Changing a nanobody against VapC, one mutant at a time

The target is the tRNA(fMet)-specific endonuclease VapC: MYLVDTNVWLELLLLQERATEVRRFLQSVDADQLTMTEFALNSIGLITSKLRKEEVFEAFISDILEDSAVRRICLSAFDHAYQYVAAERNGLVLVSFDADFDKTDMKRKTPADLLESGFL

The starting nanobody, numbered sequentially like the target: QVQLVESGGGLVQPGGSLRLSCAASGIKILFQDVGWYRQAPGKQRELVARSTFGRKIDYADSVKGRFTISRDNDKSTVYLQMNSLKPEDTAVYYCNIESYSPSSGYTTTSWGQGTQVTVSS

Co-folded model of the target and the binder:
């Protein structure tokens, strides 16, 4: 079970440099092993709207939320504490590109880490 | 084990419409690369439409505006709506799923057995 952070989703949705890495990770796990917070969902919506890429968000919603496989967690908190608490309370592996988690006892993984480790 | 079963093919007059379905079992298709290909007798298999999570849908130039790929992720089913059919659309239509396999380090491809579409005057 994995908690996928906002920046991992956006890397793929906005076709950034690591989009292939993210796609391979998502293809390597069953969708019902994936979790996201409602905060991340809201953040994706706001960012795609500011970038005038509403059709990207509409496609994302159609693919993810109309299919109930990807689980959503509702918590209120600041960004890093929110993701940390969600992962800890639910026994999830945090998947994030945000190295600031490395300053804590959180053992985040990147998609590349998981693809290389053979755990998938 | 991944299995793909196409249906919805048949005989249709020029200008007609057909809707193909591809039911996938043994795999959830949400993040997979799904597509429709076709092969006419004596020709190589060619891409018709491809849907990739997070990317724009890709259509062969010969079908743009006439064919629409879609999916129902809950039912693990891929569709191809074919409108304004022409005799040159006559072929066996195959669905496929391509997925990255971390254990092999390769993208794997699964194909269905195909469904015949015949457009005749």
């Amino acid at each position: 079970m994995y908690l996928v952070d906002t920046n991992v989703w956006l890397e793929l949705l906005l076709l950034q440099e690591r989009a292939t890495e993210v796609r391979r990770f998502l293809q390597s796990v069953d969708a019902d092993q994936l979790t996201m917070t409602e905060f991340a969902l809201n953040s994706i919506g706001l960012i795609t709207s500011k970038l005038r890429k509403e059709e990207v968000f509409e496609a994302f919603i159609s693919d993810i939320l109309e299919d109930s496989a990807v689980r959503r967690i509702c918590l209120s908190a600041f960004d890093h504490a929110y993701q940390y608490v969600a992962a800890e309370r639910n026994g999830l592996v945090l998947v994030s590109f945000d190295a600031d988690f490395d300053k804590t006892d959180m053992k985040r993984k990147t998609p590349a880490d998981l693809l290389e480790s053979g755990f998938l | 084990q991944v299995q793909l079963v196409e249906s919805g093919g048949g005989l249709v007059q020029p200008g007609g419409s057909l809707r193909l379905s591809c039911a996938a079992s043994g795999i959830k298709i949400l993040f997979q690369d799904v597509g429709w290909y076709r092969q006419a007798p004596g020709k190589q298999r060619e891409l018709v439409a491809r849907s990739t999570f997070g990317r724009k849908i890709d259509y062969a130039d010969s079908v743009k505006g006439r064919f629409t790929i879609s999916r129902d992720n809950d039912k693990s089913t891929v569709y191809l709506q074919m409108n304004s059919l022409k005799p040159e659309d006559t072929a066996v239509y195959y669905c496929n799923i391509e997925s990255y396999s971390p254990s092999s380090g390769y993208t794997t491809t699964s194909w269905g057995q195909g469904t015949q579409v015949t457009v005749s005057s």

All structures and binding changes here are computed, not measured, and reflect how a structure prediction model rates each mutant's interface.

The starting nanobody serves as the template. Its F31, in CDR1, rests against the target's W9, L26, A31, L34 and V70, and its backbone hydrogen bonds to Q27. If we make F31Y, do we lose predicted affinity?

Result: Yes, it falls sharply, and the model cannot place the mutant with confidence. Tyrosine adds only a hydroxyl, but this greasy pocket probably has neither room nor a polar partner for it.

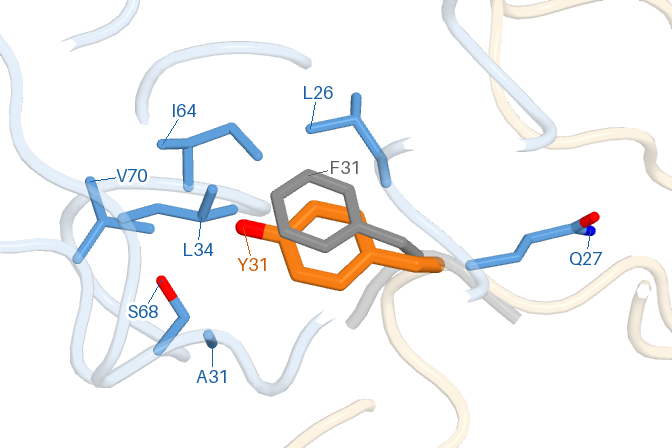
F31Y near the target's L26, A31, L34 and V70, with the old side chain gray, the new one orange and target residues blue. Only one of the repeated predictions is pictured each time, with dashes for its possible hydrogen bonds; the discussion ignores those that don't recur across predictions.

The binder's L30, in CDR1, touches the target's D63. Y100, in CDR3, lies against R24 and L115, with a backbone hydrogen bond to Q27. If you tried L30Y+Y100G, what would you expect for binding?

Result: A predicted decline, with no reliable pose. Glycine removes a broad packing surface and loosens the loop, while tyrosine may crowd position 30. Either change could be responsible.

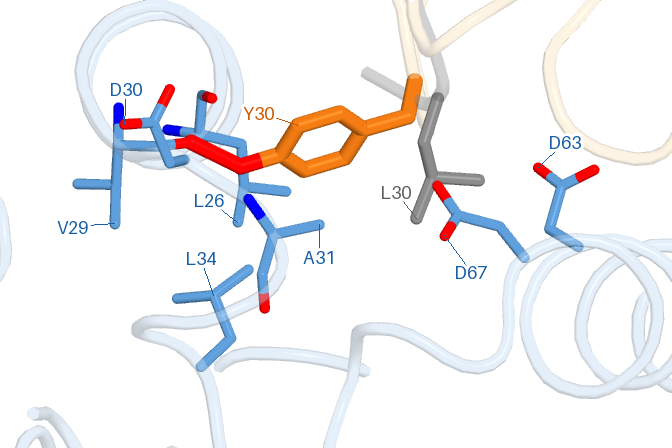
L30Y with the target's A31, L34, D63 and D67.

T107, in the binder's CDR3, has no consistent contact with the target. Is predicted binding enhanced by T107Y?

Result: No, it is essentially unaltered, so the template keeps T107. The tyrosine hydrogen bonds to the target's Q27, but the binder's Y100 loses its backbone bond to that residue, and L30 and R55 shift their contacts. Gains and losses may simply cancel.

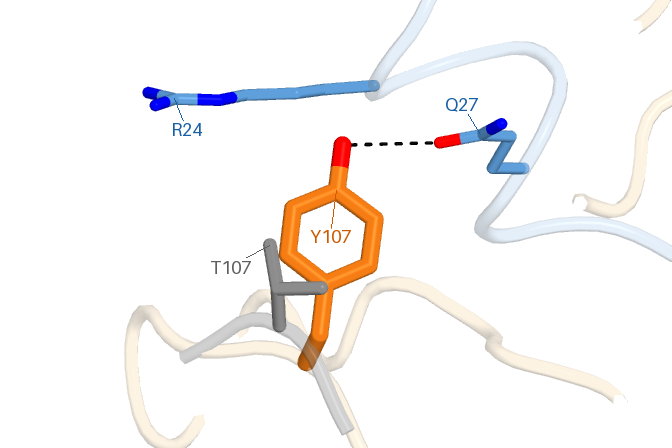
T107Y beside the target's R24 and Q27.

The binder's F53, in CDR2, nestles among the target's W9, L12, F60, D63 and I64. Is F53D bad news for binding?

Result: Yes, predicted binding suffers badly, and no dependable pose emerges. Aspartate would put a negative charge in a mostly hydrophobic site, next to the target's own acidic D63. Lost packing and repulsion are both likely costs.

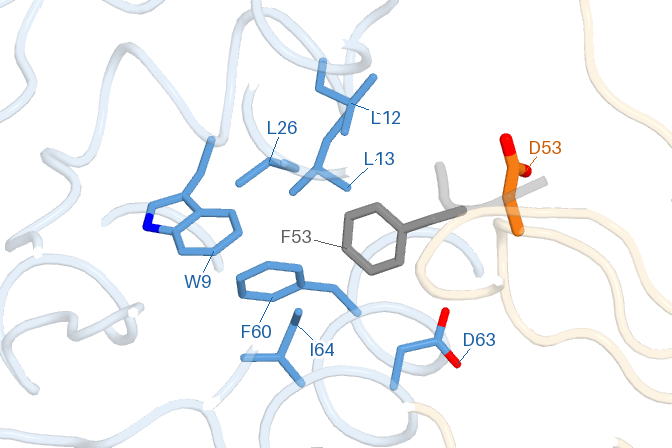
F53D among the target's W9, L12, F60, D63 and I64.

Back in CDR1, the binder's L30 leans on the target's D63. If we make L30I, does predicted affinity drop?

Result: No, it holds about level, and L30 stays. Isoleucine touches I64 and D67 as well as D63, and the binder's framework N73 gains a hydrogen bond to D63. Either aliphatic shape seems to serve here, and extra contacts need not bring an advantage.

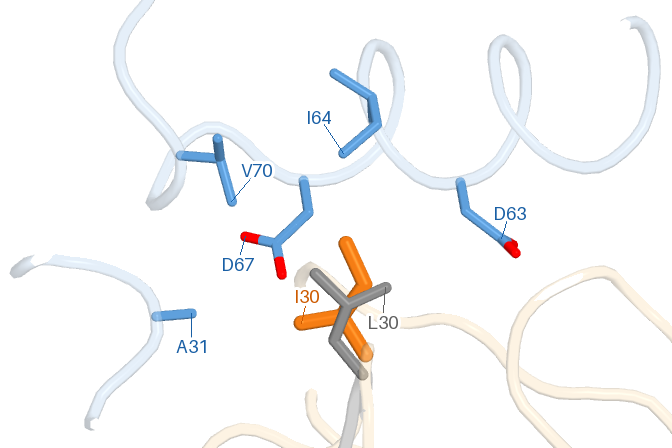
L30I with the target's D63, I64 and D67.

The binder's D33, also in CDR1, hydrogen bonds to the target's Q27. What would you anticipate from D33L?

Result: Essentially no change in predicted binding, and the template is retained. Leucine only grazes Q27, and the backbone bonds from the binder's F31 and Y100 disappear too. Its Q32 and E98 form new hydrogen bonds with Q27, which may compensate.

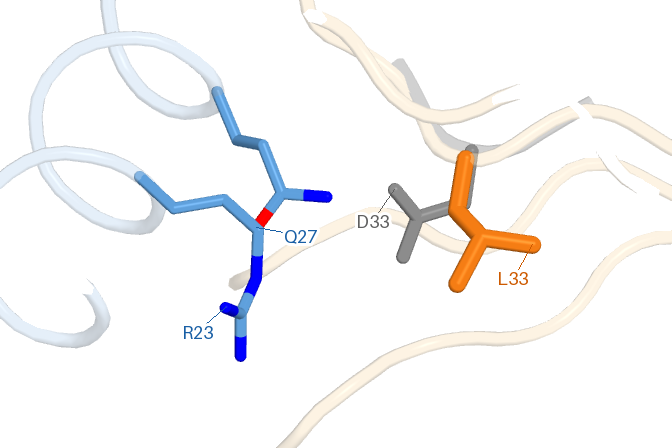
D33L near the target's R23 and Q27.

Consider again the binder's F31, held by the target's W9, L26, A31, L34 and V70. Does F31W strengthen predicted binding?

Result: No, it is greatly diminished, and the pose becomes uncertain. Tryptophan is aromatic and largely hydrophobic, but its double ring is probably too big. Taken with F31Y, this suggests a pocket closely fitted to phenylalanine.

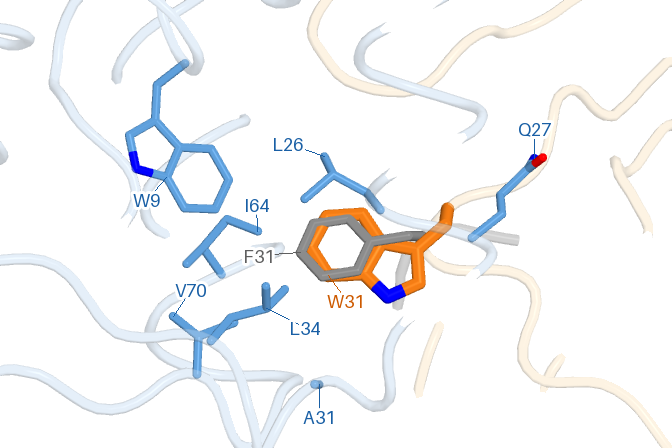
F31W among the target's W9, L26, A31, L34 and V70.

The binder's F53 fills the site around the target's W9, L12 and F60, while Y100 covers R24 and L115. Does F53S+Y100I spell trouble for binding?

Result: Yes, predicted binding is far weaker, without a trustworthy pose. Serine would leave the hydrophobic site largely empty, in line with the F53D result. Isoleucine also removes the ring at 100, so the blame cannot be divided.

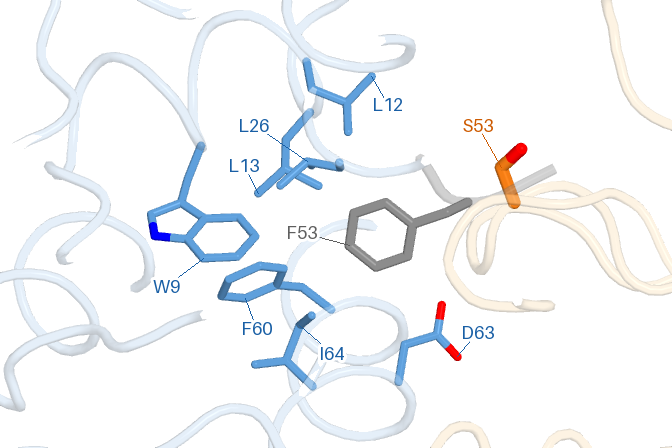
F53S with the target's W9, L12, F60, D63 and I64.

The binder's D33 bonds to the target's Q27, and P102, in CDR3, touches S28 and L120. If we make D33R+P102Q, is predicted affinity lost?

Result: Yes, it drops steeply, and the model finds no convincing placement. Since leucine is tolerated at 33, losing aspartate is unlikely to be the whole cause. Arginine may be repelled by the target's nearby R23, or the loop may need proline's rigidity.

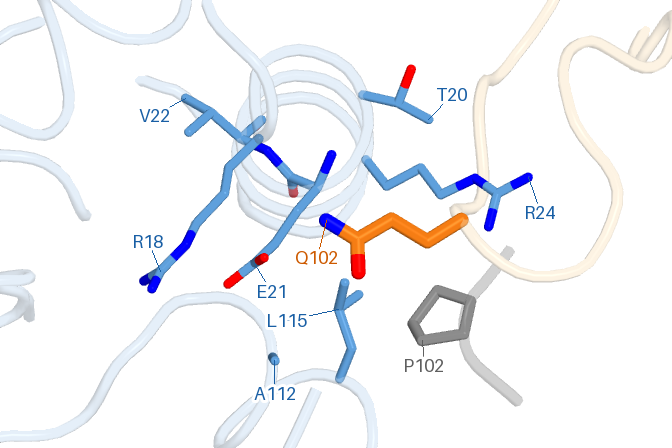
P102Q laid onto the template's pose, with the target's R18, E21, R24 and L115.

The binder's F31 occupies the pocket lined by the target's W9, L26 and L34. If you tried F31D, how would you expect binding to respond?

Result: With a large predicted decline and no credible pose. Aspartate is too small to fill the pocket, and burying its charge is probably costly. Larger rings and a small acid all fare poorly here.

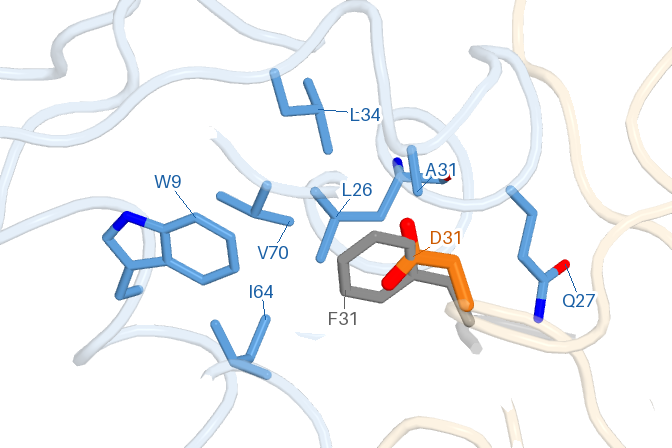
F31D laid onto the template's pose, among the target's W9, L26, L34 and V70.

The binder's R55, in CDR2, lies against the target's R23, putting two positive charges close together. E98, in CDR3, just brushes Q27. Is predicted binding improved by R55S+E98S?

Result: No, it is much reduced, and the placement is unreliable. Any relief from repulsion seems to be outweighed. Arginine's long side chain may supply useful packing, or E98 may support the loop or complement the target's arginines. This pair cannot tell us which.

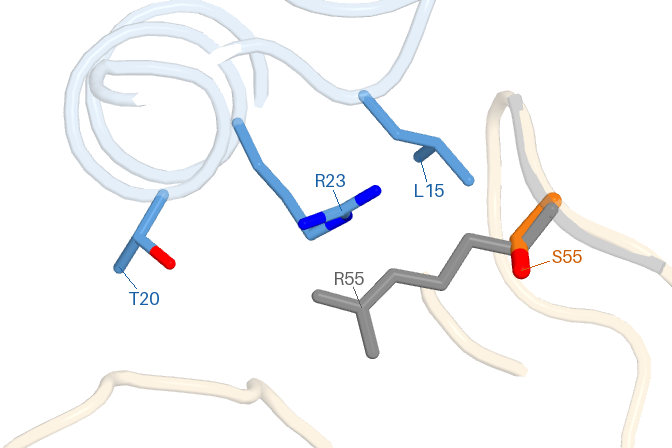
R55S laid onto the template's pose, near the target's L15, T20 and R23.

The binder's K28, in CDR1, makes only glancing contact with the target's A31 and D32, as G54, in CDR2, does with L13. Is K28G+G54A bad news for binding?

Result: No, good news: predicted binding rises, and this mutant becomes the template. A54 sits against the target's F60 and makes a backbone hydrogen bond to D63, while the binder's R55 no longer has its charge close to R23. G28 makes no lasting contact. Alanine's methyl may fill a gap and steady CDR2, though either change could contribute.

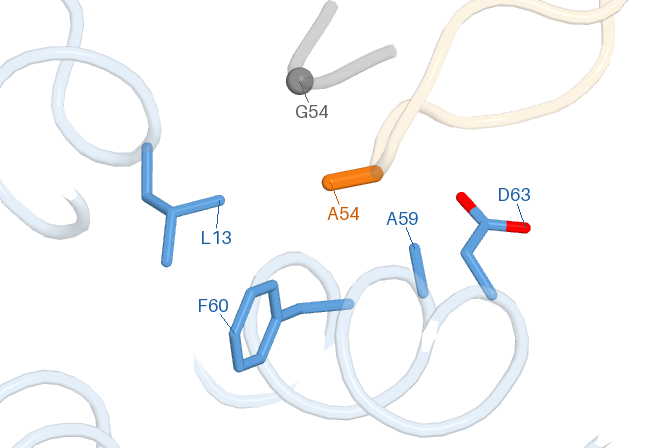
G54A with the target's L13, A59, F60 and D63.

In the new template, T52 of CDR2 scarcely reaches the target's D63. If we make T52V, do we give up predicted affinity?

Result: No, we gain it, and V52 joins the template. Valine is just as remote from D63, so contacts do not explain the gain. Replacing a hydroxyl with a methyl might help the loop pack internally.

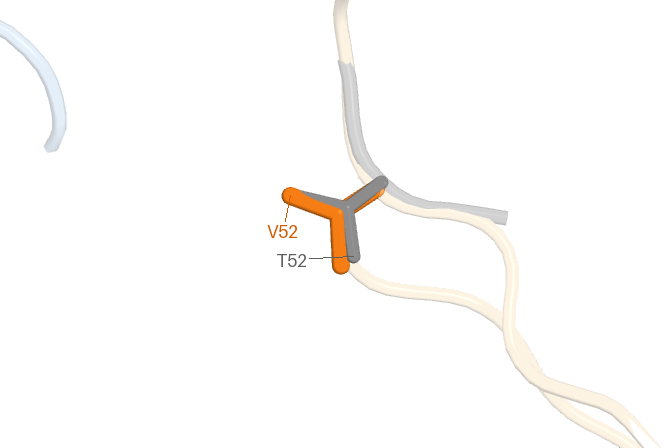
T52V, with no target residue close enough to be drawn.

Now the binder's V52 skims the target's D63, and A54 touches F60 and bonds to D63 through its backbone. What outcome would you anticipate from V52I+A54G?

Result: A decline in predicted binding, so V52 and A54 remain. I52 only grazes the target's R23. G54 loses the F60 packing and the backbone bond, and the binder's R55 returns to the like-charged R23. This supports a role for alanine at 54, although the bulkier isoleucine may also hurt.

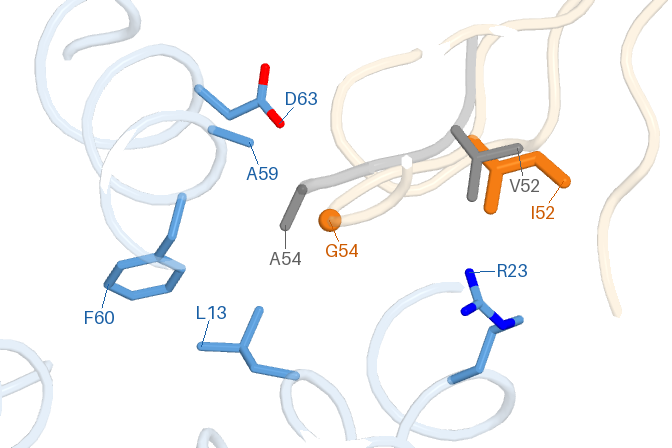
A54G and V52I with the target's L13, R23, F60 and D63.

The binder's T107 still has no regular partner on the target. Is predicted binding enhanced by T107E?

Result: Yes, it is enhanced, and E107 enters the template. Glutamate forms salt bridges with the target's R23 and R24. Tyrosine here made little difference in an earlier template, so the benefit probably comes from complementary charge.

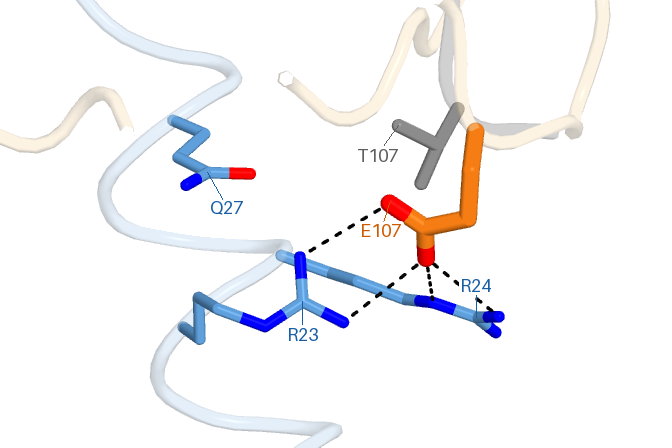
T107E with the target's R23, R24 and Q27.

In this template, the binder's F31 touches the target's W9, L26, A31, L34 and I64, and keeps its backbone bond to Q27. Is F31Y bad news for binding in this setting?

Result: Yes, predicted binding again suffers heavily, with no secure pose, and F31 stays. The gains elsewhere apparently cannot offset a hydroxyl in this pocket.

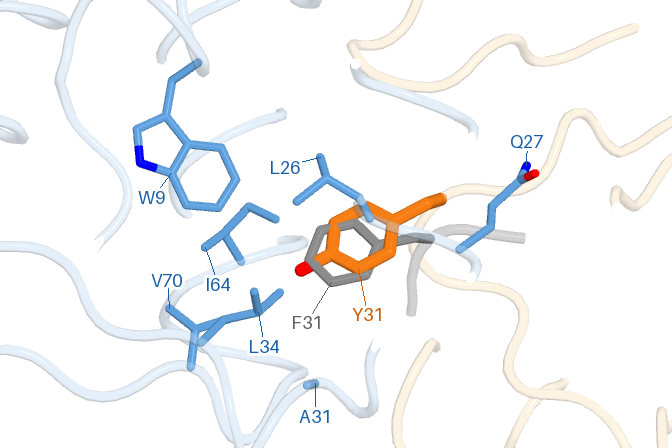
F31Y among the target's W9, L26, A31, L34 and I64.

The best design overall carries K28G+T52V+G54A+T107E: QVQLVESGGGLVQPGGSLRLSCAASGIGILFQDVGWYRQAPGKQRELVARSVFARKIDYADSVKGRFTISRDNDKSTVYLQMNSLKPEDTAVYYCNIESYSPSSGYETTSWGQGTQVTVSS

It is predicted to bind far better than the starting nanobody, with moderate confidence in the modelled interface.

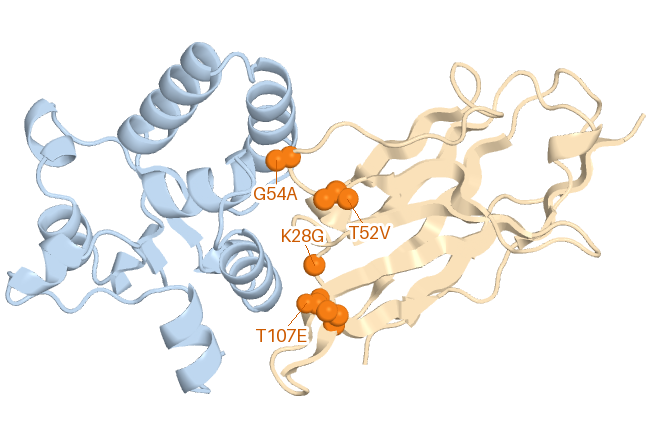
The final complex, with the target pale blue, the binder pale orange and side chains that differ from the start as orange spheres.

The predictions favor two phenylalanine anchors on the binder: F31 in the target's W9, L26 and L34 pocket, and F53 against W9, L12, F60 and I64. Beside the latter, they favor alanine at binder position 54 and valine at 52, though valine's role is unexplained. An acidic side chain at 107 suits the target's R23 and R24.

The binder's R55, which ends up touching the target's L13 and L15 and bonding to the backbone of L12 and L13, seems worth keeping. So do Y100 and P102, although all three were changed only in pairs. Position 30 accepts leucine or isoleucine, and 33 aspartate or leucine. Above all, the predictions argue against a larger ring at 31, or a small polar or charged side chain in place of either anchor.